# A nanobody against a Cytophagales N-acetyltransferase domain

The binder covered a surface built from the target's β-strands, the acidic loop joining two of them, and a neighbouring helical region with basic side chains. The target was an N-acetyltransferase domain-containing protein from Cytophagales, possibly one domain of it, and the binder was a 117-residue nanobody. All structures and binding effects described here were computed, and none was measured.

Target sequence: MNLTSERLIYTQVTLAEKENYMRWYTDDVVMKYITGAGLNKEQAEARFAKSLDTNQTYPNMGFYTVKHQESGEFIGIAKFTYLDEEQTQIEVGYGMMPEHWGQGYATEMLRCLMTHAQSFPQTKELIGIVNPENNASVKVLTKQGFSLYRATFGEQPAEYYKFEL

Starting nanobody: QVQLVESGGGLVQPGGSLRLSCAASRSIDFFYESGWYRQAPGKERESVASHDRDGITNYADSVKGRFTISRDNAKNTVYLQMNSLKPEDTAVYYCTTRRPSEPENSWGQGTQVTVSS

Here is the predicted structure of the unmutated complex.
Amino acid sequence: MNLTSERLIYTQVTLAEKENYMRWYTDDVVMKYITGAGLNKEQAEARFAKSLDTNQTYPNMGFYTVKHQESGEFIGIAKFTYLDEEQTQIEVGYGMMPEHWGQGYATEMLRCLMTHAQSFPQTKELIGIVNPENNASVKVLTKQGFSLYRATFGEQPAEYYKFEL
Amino acid sequence: QVQLVESGGGLVQPGGSLRLSCAASRSIDFFYESGWYRQAPGKERESVASHDRDGITNYADSVKGRFTISRDNAKNTVYLQMNSLKPEDTAVYYCTTRRPSEPENSWGQGTQVTVSS
């Protein structure tokens, strides 16, 4: 079903949301800290297809389009996906179009996902994965009690933050 | 921890091909990220190709169009197909896998690839 928070509604991505999904994943600014640049059309379509498959496999989680409740404006994408077959870890992710930055939406989205996680009794940890240079995203995670536990280096560096449930 | 063993390295002439294999000691599901790194003498280890946790492949610009990463989950094996090899591809190639729950990546011992005439 849908998730809601103070200002936002979260709907699992469907075929109807393809345009918004493609707009997000092909945007160079949005994707700077994920892949370095926006995905090309073929890459974005492959990721969309995978997101739909994930949502079909796990009906209470997956990838969500996030919209403002009152205006219906597309805000961004939330991620709430298993990271293991044992279902002990869930990745939480949040991102919004650049015109929506600076309004506390990232924190609102993360809190919503953390609340949703309480419906998953096998899950032990929430994991946030961020580019270490994305200082804003790191701050959102750490303010909500996530702790750094792992880092990778190379062309697409990442830091792994966990919150124990 | 998953143990990883690379194979398939060797000496090859420029323009040639090699296929590297990375056998895992236990099942790796598609939630594992996996990848290939390489390290040439006097240089830092660099990412070559990876398969992320969402099933999307990524490549270093220097190998795009020439290298292909793949995996066979039934055999617990990750592959790197290397075509149109250049002397600049000479390095020790390392396989790695990771799960977010583990504090460190699992790394193989490496396999030498030498491209020279």
């Amino acid at each position: 079903m849908n998730l809601t928070s103070e200002r936002l509604i979260y709907t699992q991505v469907t075929l109807a949301e393809k345009e918004n999904y493609m707009r997000w994943y092909t945007d160079d600014v949005v994707m700077k800290y994920i892949t370095g640049a926006g995905l090309n059309k073929e890459q974005a379509e492959a990721r969309f297809a995978k997101s739909l498959d994930t949502n079909q496999t796990y009906p209470n989680m997956g990838f969500y389009t996030v919209k403002h409740q009152e205006s219906g404006e597309f805000i961004g994408i939330a991620k709430f996906t298993y990271l293991d077959e044992e279902q002990t870890q869930i990745e939480v992710g949040y991102g919004m179009m650049p015109e929506h930055w600076g309004q506390g939406y990232a924190t609102e989205m993360l809190r919503c996902l953390m609340t949703h996680a309480q419906s998953f009794p096998q899950t032990k940890e929430l994991i946030g994965i961020v580019n270490p240079e994305n200082n804003a995203s790191v701050k959102v995670l750490t303010k909500q009690g996530f702790s750094l536990y792992r880092a990778t280096f190379g062309e697409q560096p990442a830091e792994y933050y966990k919150f124990e449930l | 921890q998953v143990q990883l063993v690379e194979s398939g390295g060797g000496l090859v002439q420029p323009g040639g091909s090699l296929r590297l294999s990375c056998a895992a000691s236990r099942s790796i599901d598609f939630f594992y990220e996996s990848g290939w790194y390489r390290q040439a003498p006097g240089k830092e280890r660099e990412s070559v190709a990876s398969h992320d946790r969402d099933g999307i492949t990524n490549y270093a610009d220097s190998v795009k169009g020439r290298f292909t990463i793949s995996r066979d989950n039934a055999k617990n094996t990750v592959y790197l197909q290397m075509n149109s090899l250049k002397p600049e591809d000479t390095a020790v190639y390392y396989c790695t896998t990771r799960r977010p729950s583990e504090p460190e990546n699992s790394w193989g011992q490496g396999t030498q690839v030498t491209v020279s005439s």

Residues are numbered sequentially along each chain, without an antibody numbering scheme. Each mutant was made from the running best and compared with it.

## CDR2 and the helix carrying target R47

The first mutant, Y59->T in CDR2, was predicted to be neutral. Neither tyrosine nor threonine kept a steady contact with the target, which probably explains why the ring was dispensable. The starting design remained the running best.

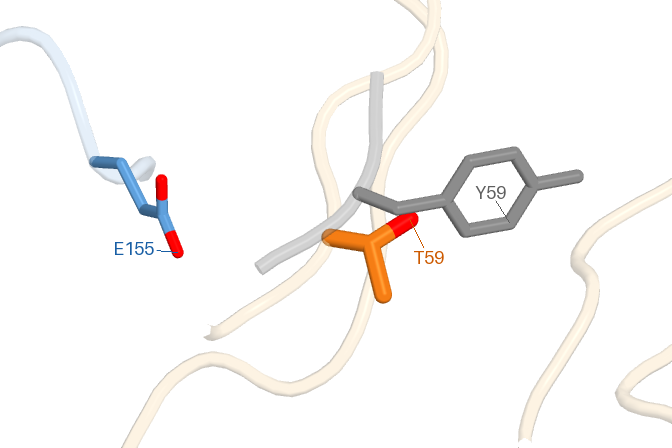
The Y59->T edit near target E155, with the old side chain in gray, the new one in orange and target residues in blue. Throughout, dashed lines are the polar contacts of just the one model drawn; the text counts only contacts that most of the models share.

The calculation disfavored D52->G, also in CDR2. Binder D52 had formed a salt bridge with target R47, and the mutant could not be placed reliably on the target. Glycine removes the charge and adds backbone flexibility, either of which may have mattered.

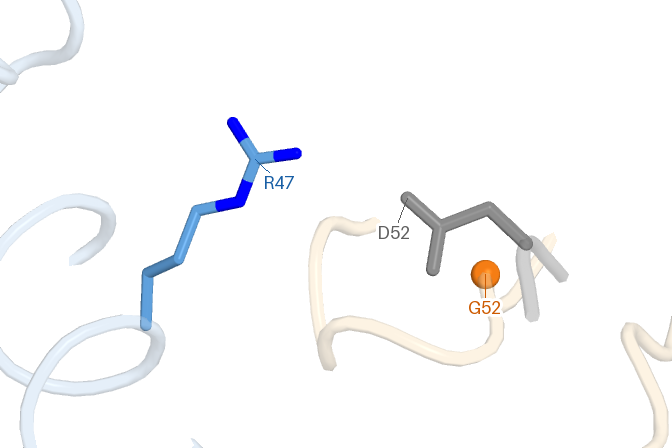
The D52->G edit beside target R47.

## CDR3 between the acidic loop and target R150

R99->D in CDR3 was predicted to be deleterious. The arginine had made salt bridges with target D84 and E86 and a backbone hydrogen bond to target R150. No dependable binding mode emerged for the aspartate, plausibly because it turned attraction to the acidic loop into repulsion.

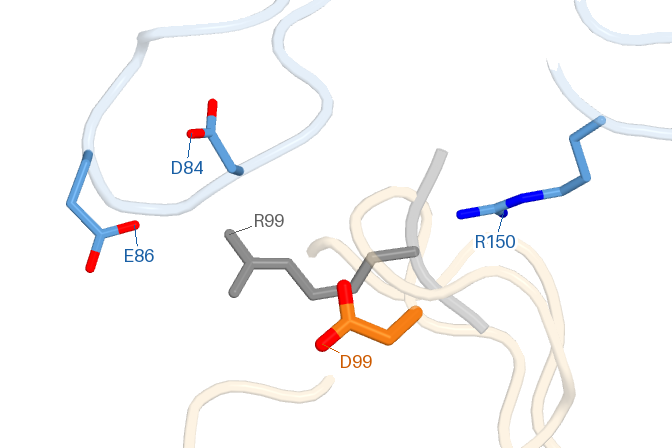
The R99->D edit with target D84, E86 and R150.

Further along CDR3, P103->T was disfavored by the calculation. The proline had only grazed target Y149 and R150, yet the mutant's placement was uncertain. Such light contacts do not explain the result, though proline may have helped shape the loop.

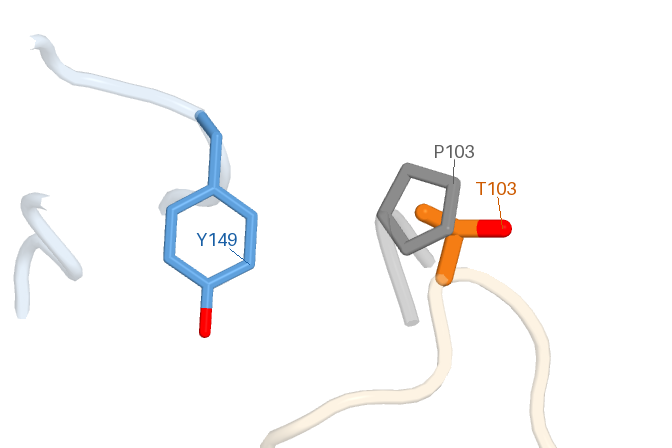
The P103->T edit near target Y149.

A CDR3 mutant combining R98->S and P100->L was predicted to be deleterious. Binder R98 had hydrogen-bonded to target Y160 and lain against target R150, despite their shared charge. Binder P100 had rested on target L83 and Y160, with a backbone hydrogen bond to Y149. The mutant had no reliable pose, and the effects of the two edits could not be separated.

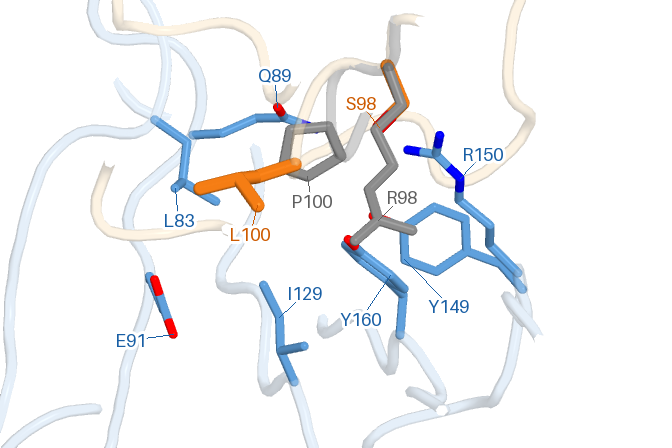
R98->S and P100->L laid onto the earlier design's pose, with target residues including L83, Y149, R150 and Y160.

## CDR1, CDR2 and the flanks of the site

E33->L in CDR1 was neutral in the prediction and was not kept. The glutamate had brushed target Y160, while leucine found no steady partner. CDR3 also lost contacts from P100 to target Y149, S101 to Q89 and N105 to R150, apparently at little net cost.

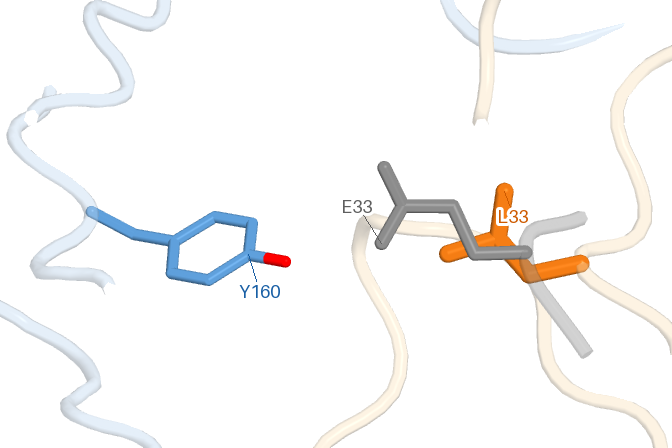
The E33->L edit near target Y160.

Pairing D54->Y in CDR2 with P103->I in CDR3 was disfavored. Binder D54 had formed salt bridges with target R47 and K79, which tyrosine cannot do, and P103 had lightly touched target Y149 and R150. The mutant did not settle convincingly on the target, and either edit could have been responsible.

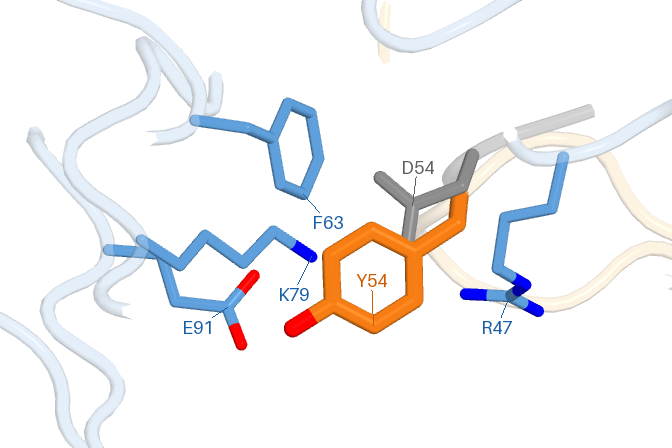
The D54->Y edit laid onto the earlier design's pose, with target R47, F63, K79 and E91.

Together, F30->D in CDR1 and R99->P in CDR3 were predicted to be deleterious. Binder F30 had leaned against target K50, and R99 had paired with target D84 and E86. The new contacts could not be modelled with confidence. Losing an aromatic surface, losing the positive charge or constraining the CDR3 backbone could each have contributed.

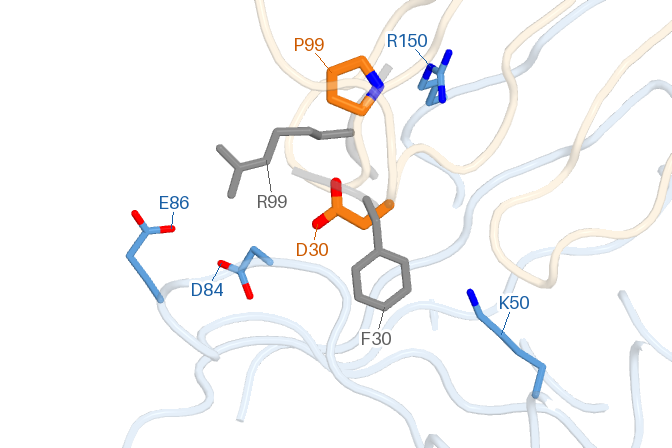
F30->D and R99->P with target K50, D84, E86 and R150.

The calculation strongly disfavored D52->E in CDR2 combined with P103->V in CDR3, and gave no trustworthy pose. Glutamate kept the charge that had paired with target R47 but lengthened the side chain. Valine replaced the proline at the edge of target Y149 and R150. A conservative charged edit thus did not protect this mutant, although its own effect was not isolated.

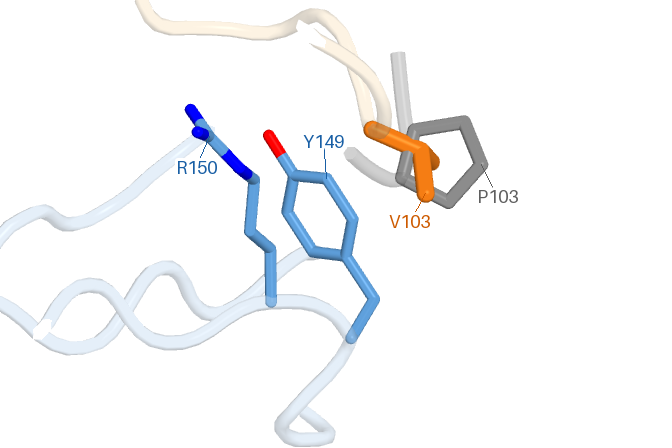
The P103->V edit beside target Y149 and R150.

## CDR3 and the target's Y149–Y160 segment

R98->P with R99->G in CDR3 was predicted to be deleterious. These edits removed the side chains that had met target R150 and Y160 on one side and D84 and E86 on the other. They probably also changed the loop's shape, and the mutant's position on the target was unresolved.

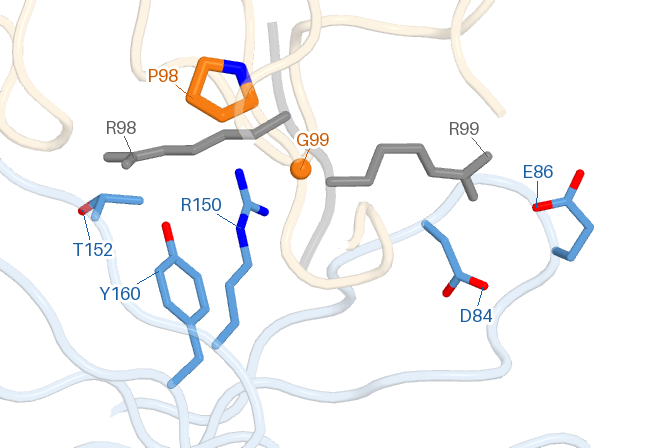
R98->P and R99->G with target D84, E86, R150, T152 and Y160.

The single CDR3 edit R98->E was predicted to be beneficial and gave a new running best. Arginine had placed a positive charge next to target R150. Glutamate lay against R150 and Y160 and preserved the hydrogen bond to Y160, so it likely relieved repulsion while retaining a useful anchor.

The pose also shifted. In CDR1, R26 gained salt bridges with target E85 and E86, and S27 gained a backbone hydrogen bond to E85. Binder D29 no longer sat close to the like-charged E85, while F31 left target Y82 and L83. Some of the benefit may have come from this rearrangement.

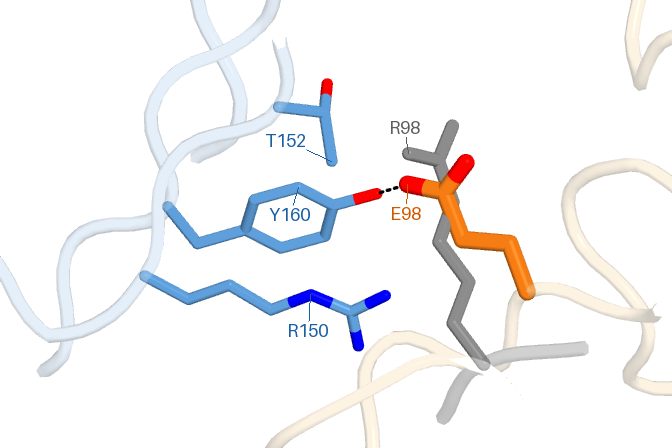
The R98->E edit with target R150, T152 and Y160.

E33->V in CDR1 with P103->Y in CDR3 was favored by the calculation, and both edits entered the running best. Binder E33 had lacked a steady partner, whereas valine nestled against target Q156. Tyrosine replaced a glancing contact with target R150 by packing against Y149. Elsewhere, binder Y32 reached target A158, and E98 gained packing and a hydrogen bond with T152. A closer fit along this segment may explain the gain, but neither edit could be credited alone.

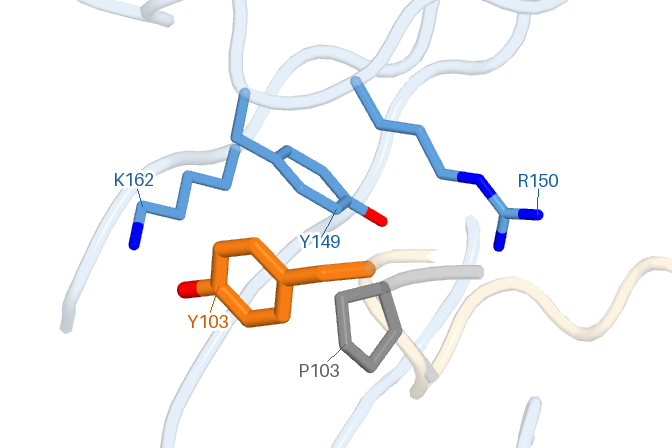
The P103->Y edit with target Y149, R150 and K162.

## The three CDRs across the acidic loop and target Q156

F30->W in CDR1 with P100->V in CDR3 was predicted to be strongly deleterious. In the shifted pose, F30 covered target Y82, L83, D84 and E85, and tryptophan did the same. Valine kept the proline's contacts with target L83, Y160 and Y149 but exchanged I129 for I127. Binder R99 lost a salt bridge with target E85. These modest changes did not fully explain so large a penalty.

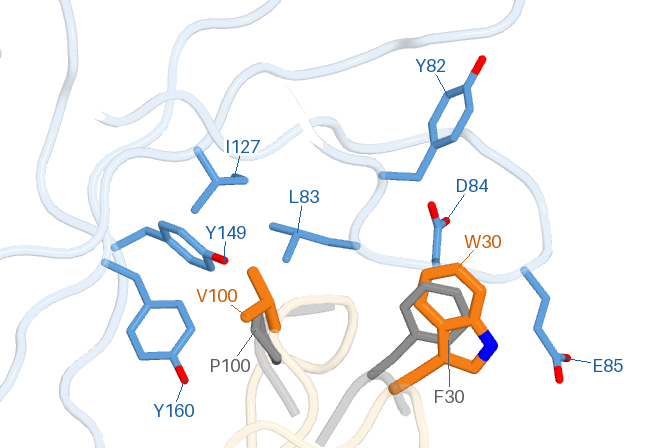
F30->W and P100->V with target residues including Y82, L83, E85, I127 and Y160.

The calculation favored D52->N in CDR2 together with Y103->P in CDR3, making this mutant the running best. Binder D52 had by then been lying against target Q156 rather than pairing with R47. Asparagine kept that contact and added a hydrogen bond, as suits two neighbouring amides. The restored proline gave up the packing against target Y149 and made a backbone hydrogen bond to R150.

Binder Y32 and V33 also reached target T152, and S50 bonded to the backbone of G154. Hydrogen bonds from binder E98 to T152, P100 to Y149 and N105 to R150 were lost. The gain belonged to the pair of edits, but it showed that tyrosine at 103 was not essential.

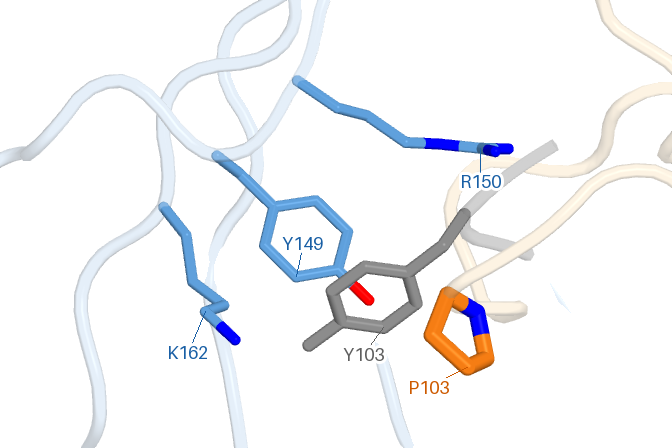
The Y103->P edit with target Y149, R150 and K162.

R53->L in CDR2 with S101->H in CDR3 was strongly disfavored. Binder R53 had formed a salt bridge with target E91 despite the nearby positive K79, and leucine made no lasting contact. Histidine kept the serine's backbone hydrogen bond to target Q89 but rested on Q89 instead of D84. Binder Y32 moved from target T152, A158 and Y160 to L83. New contacts from binder N58 to Q156 and P100 to Y149 apparently did not compensate.

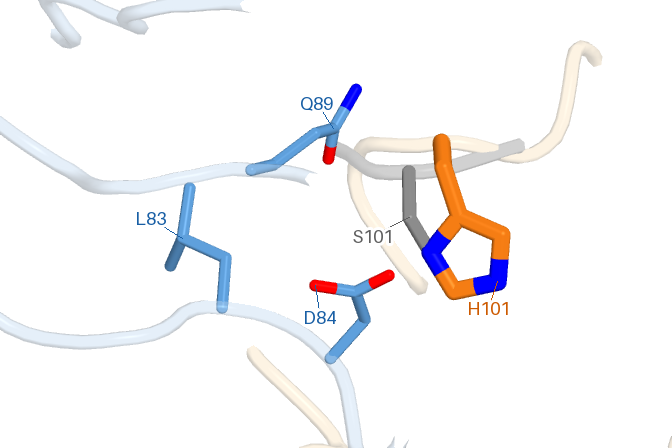
The S101->H edit with target L83, D84 and Q89.

## The complex as a whole

The best design overall carried E33->V, D52->N and R98->E, with proline back at 103. It was strongly favored over the start by the calculation, and its predicted interface was moderately confident.

Final nanobody: QVQLVESGGGLVQPGGSLRLSCAASRSIDFFYVSGWYRQAPGKERESVASHNRDGITNYADSVKGRFTISRDNAKNTVYLQMNSLKPEDTAVYYCTTERPSEPENSWGQGTQVTVSS

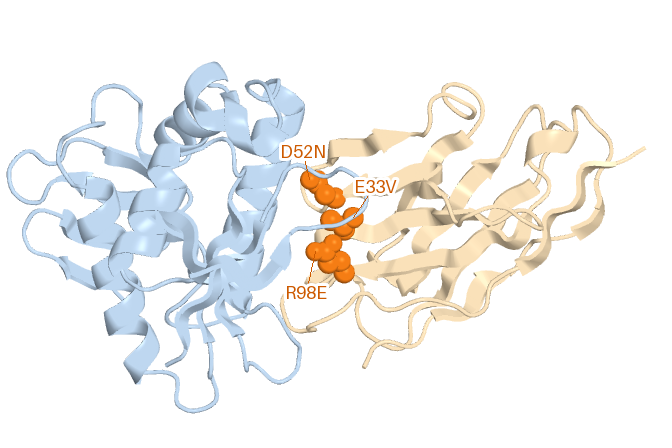
The whole final complex, with the target in pale blue, the binder in pale orange and side chains that differ from the start as orange spheres.

## What the target wants from a binder

The predictions favored charges matched to each patch. The clearest case was glutamate at binder position 98, which in the final model formed a salt bridge with target R150 and hydrogen bonds with Y160 and the F153 backbone. Binder R26 and R99 served the acidic loop around target E85, R53 paired with E91, and D54 with R47.

Between these charges, the favored design placed F30 over target Y82–E85, Y32 against I129, T152, A158 and Y160, and P100 against L83 and Y160. The target's T152–Q156 loop was met by a compact valine at 33 and by small, uncharged hydrogen-bonding residues at 50, 52 and 58. Several of these roles rested on modelled contacts or paired edits rather than isolated tests.

The predictions argued against a positive charge at 98, an acid at 99 and, in the starting pose, glycine at 52 or threonine at 103. Every mutant that replaced R53, D54, F30 or P100 was also disfavored, though always with a second edit present.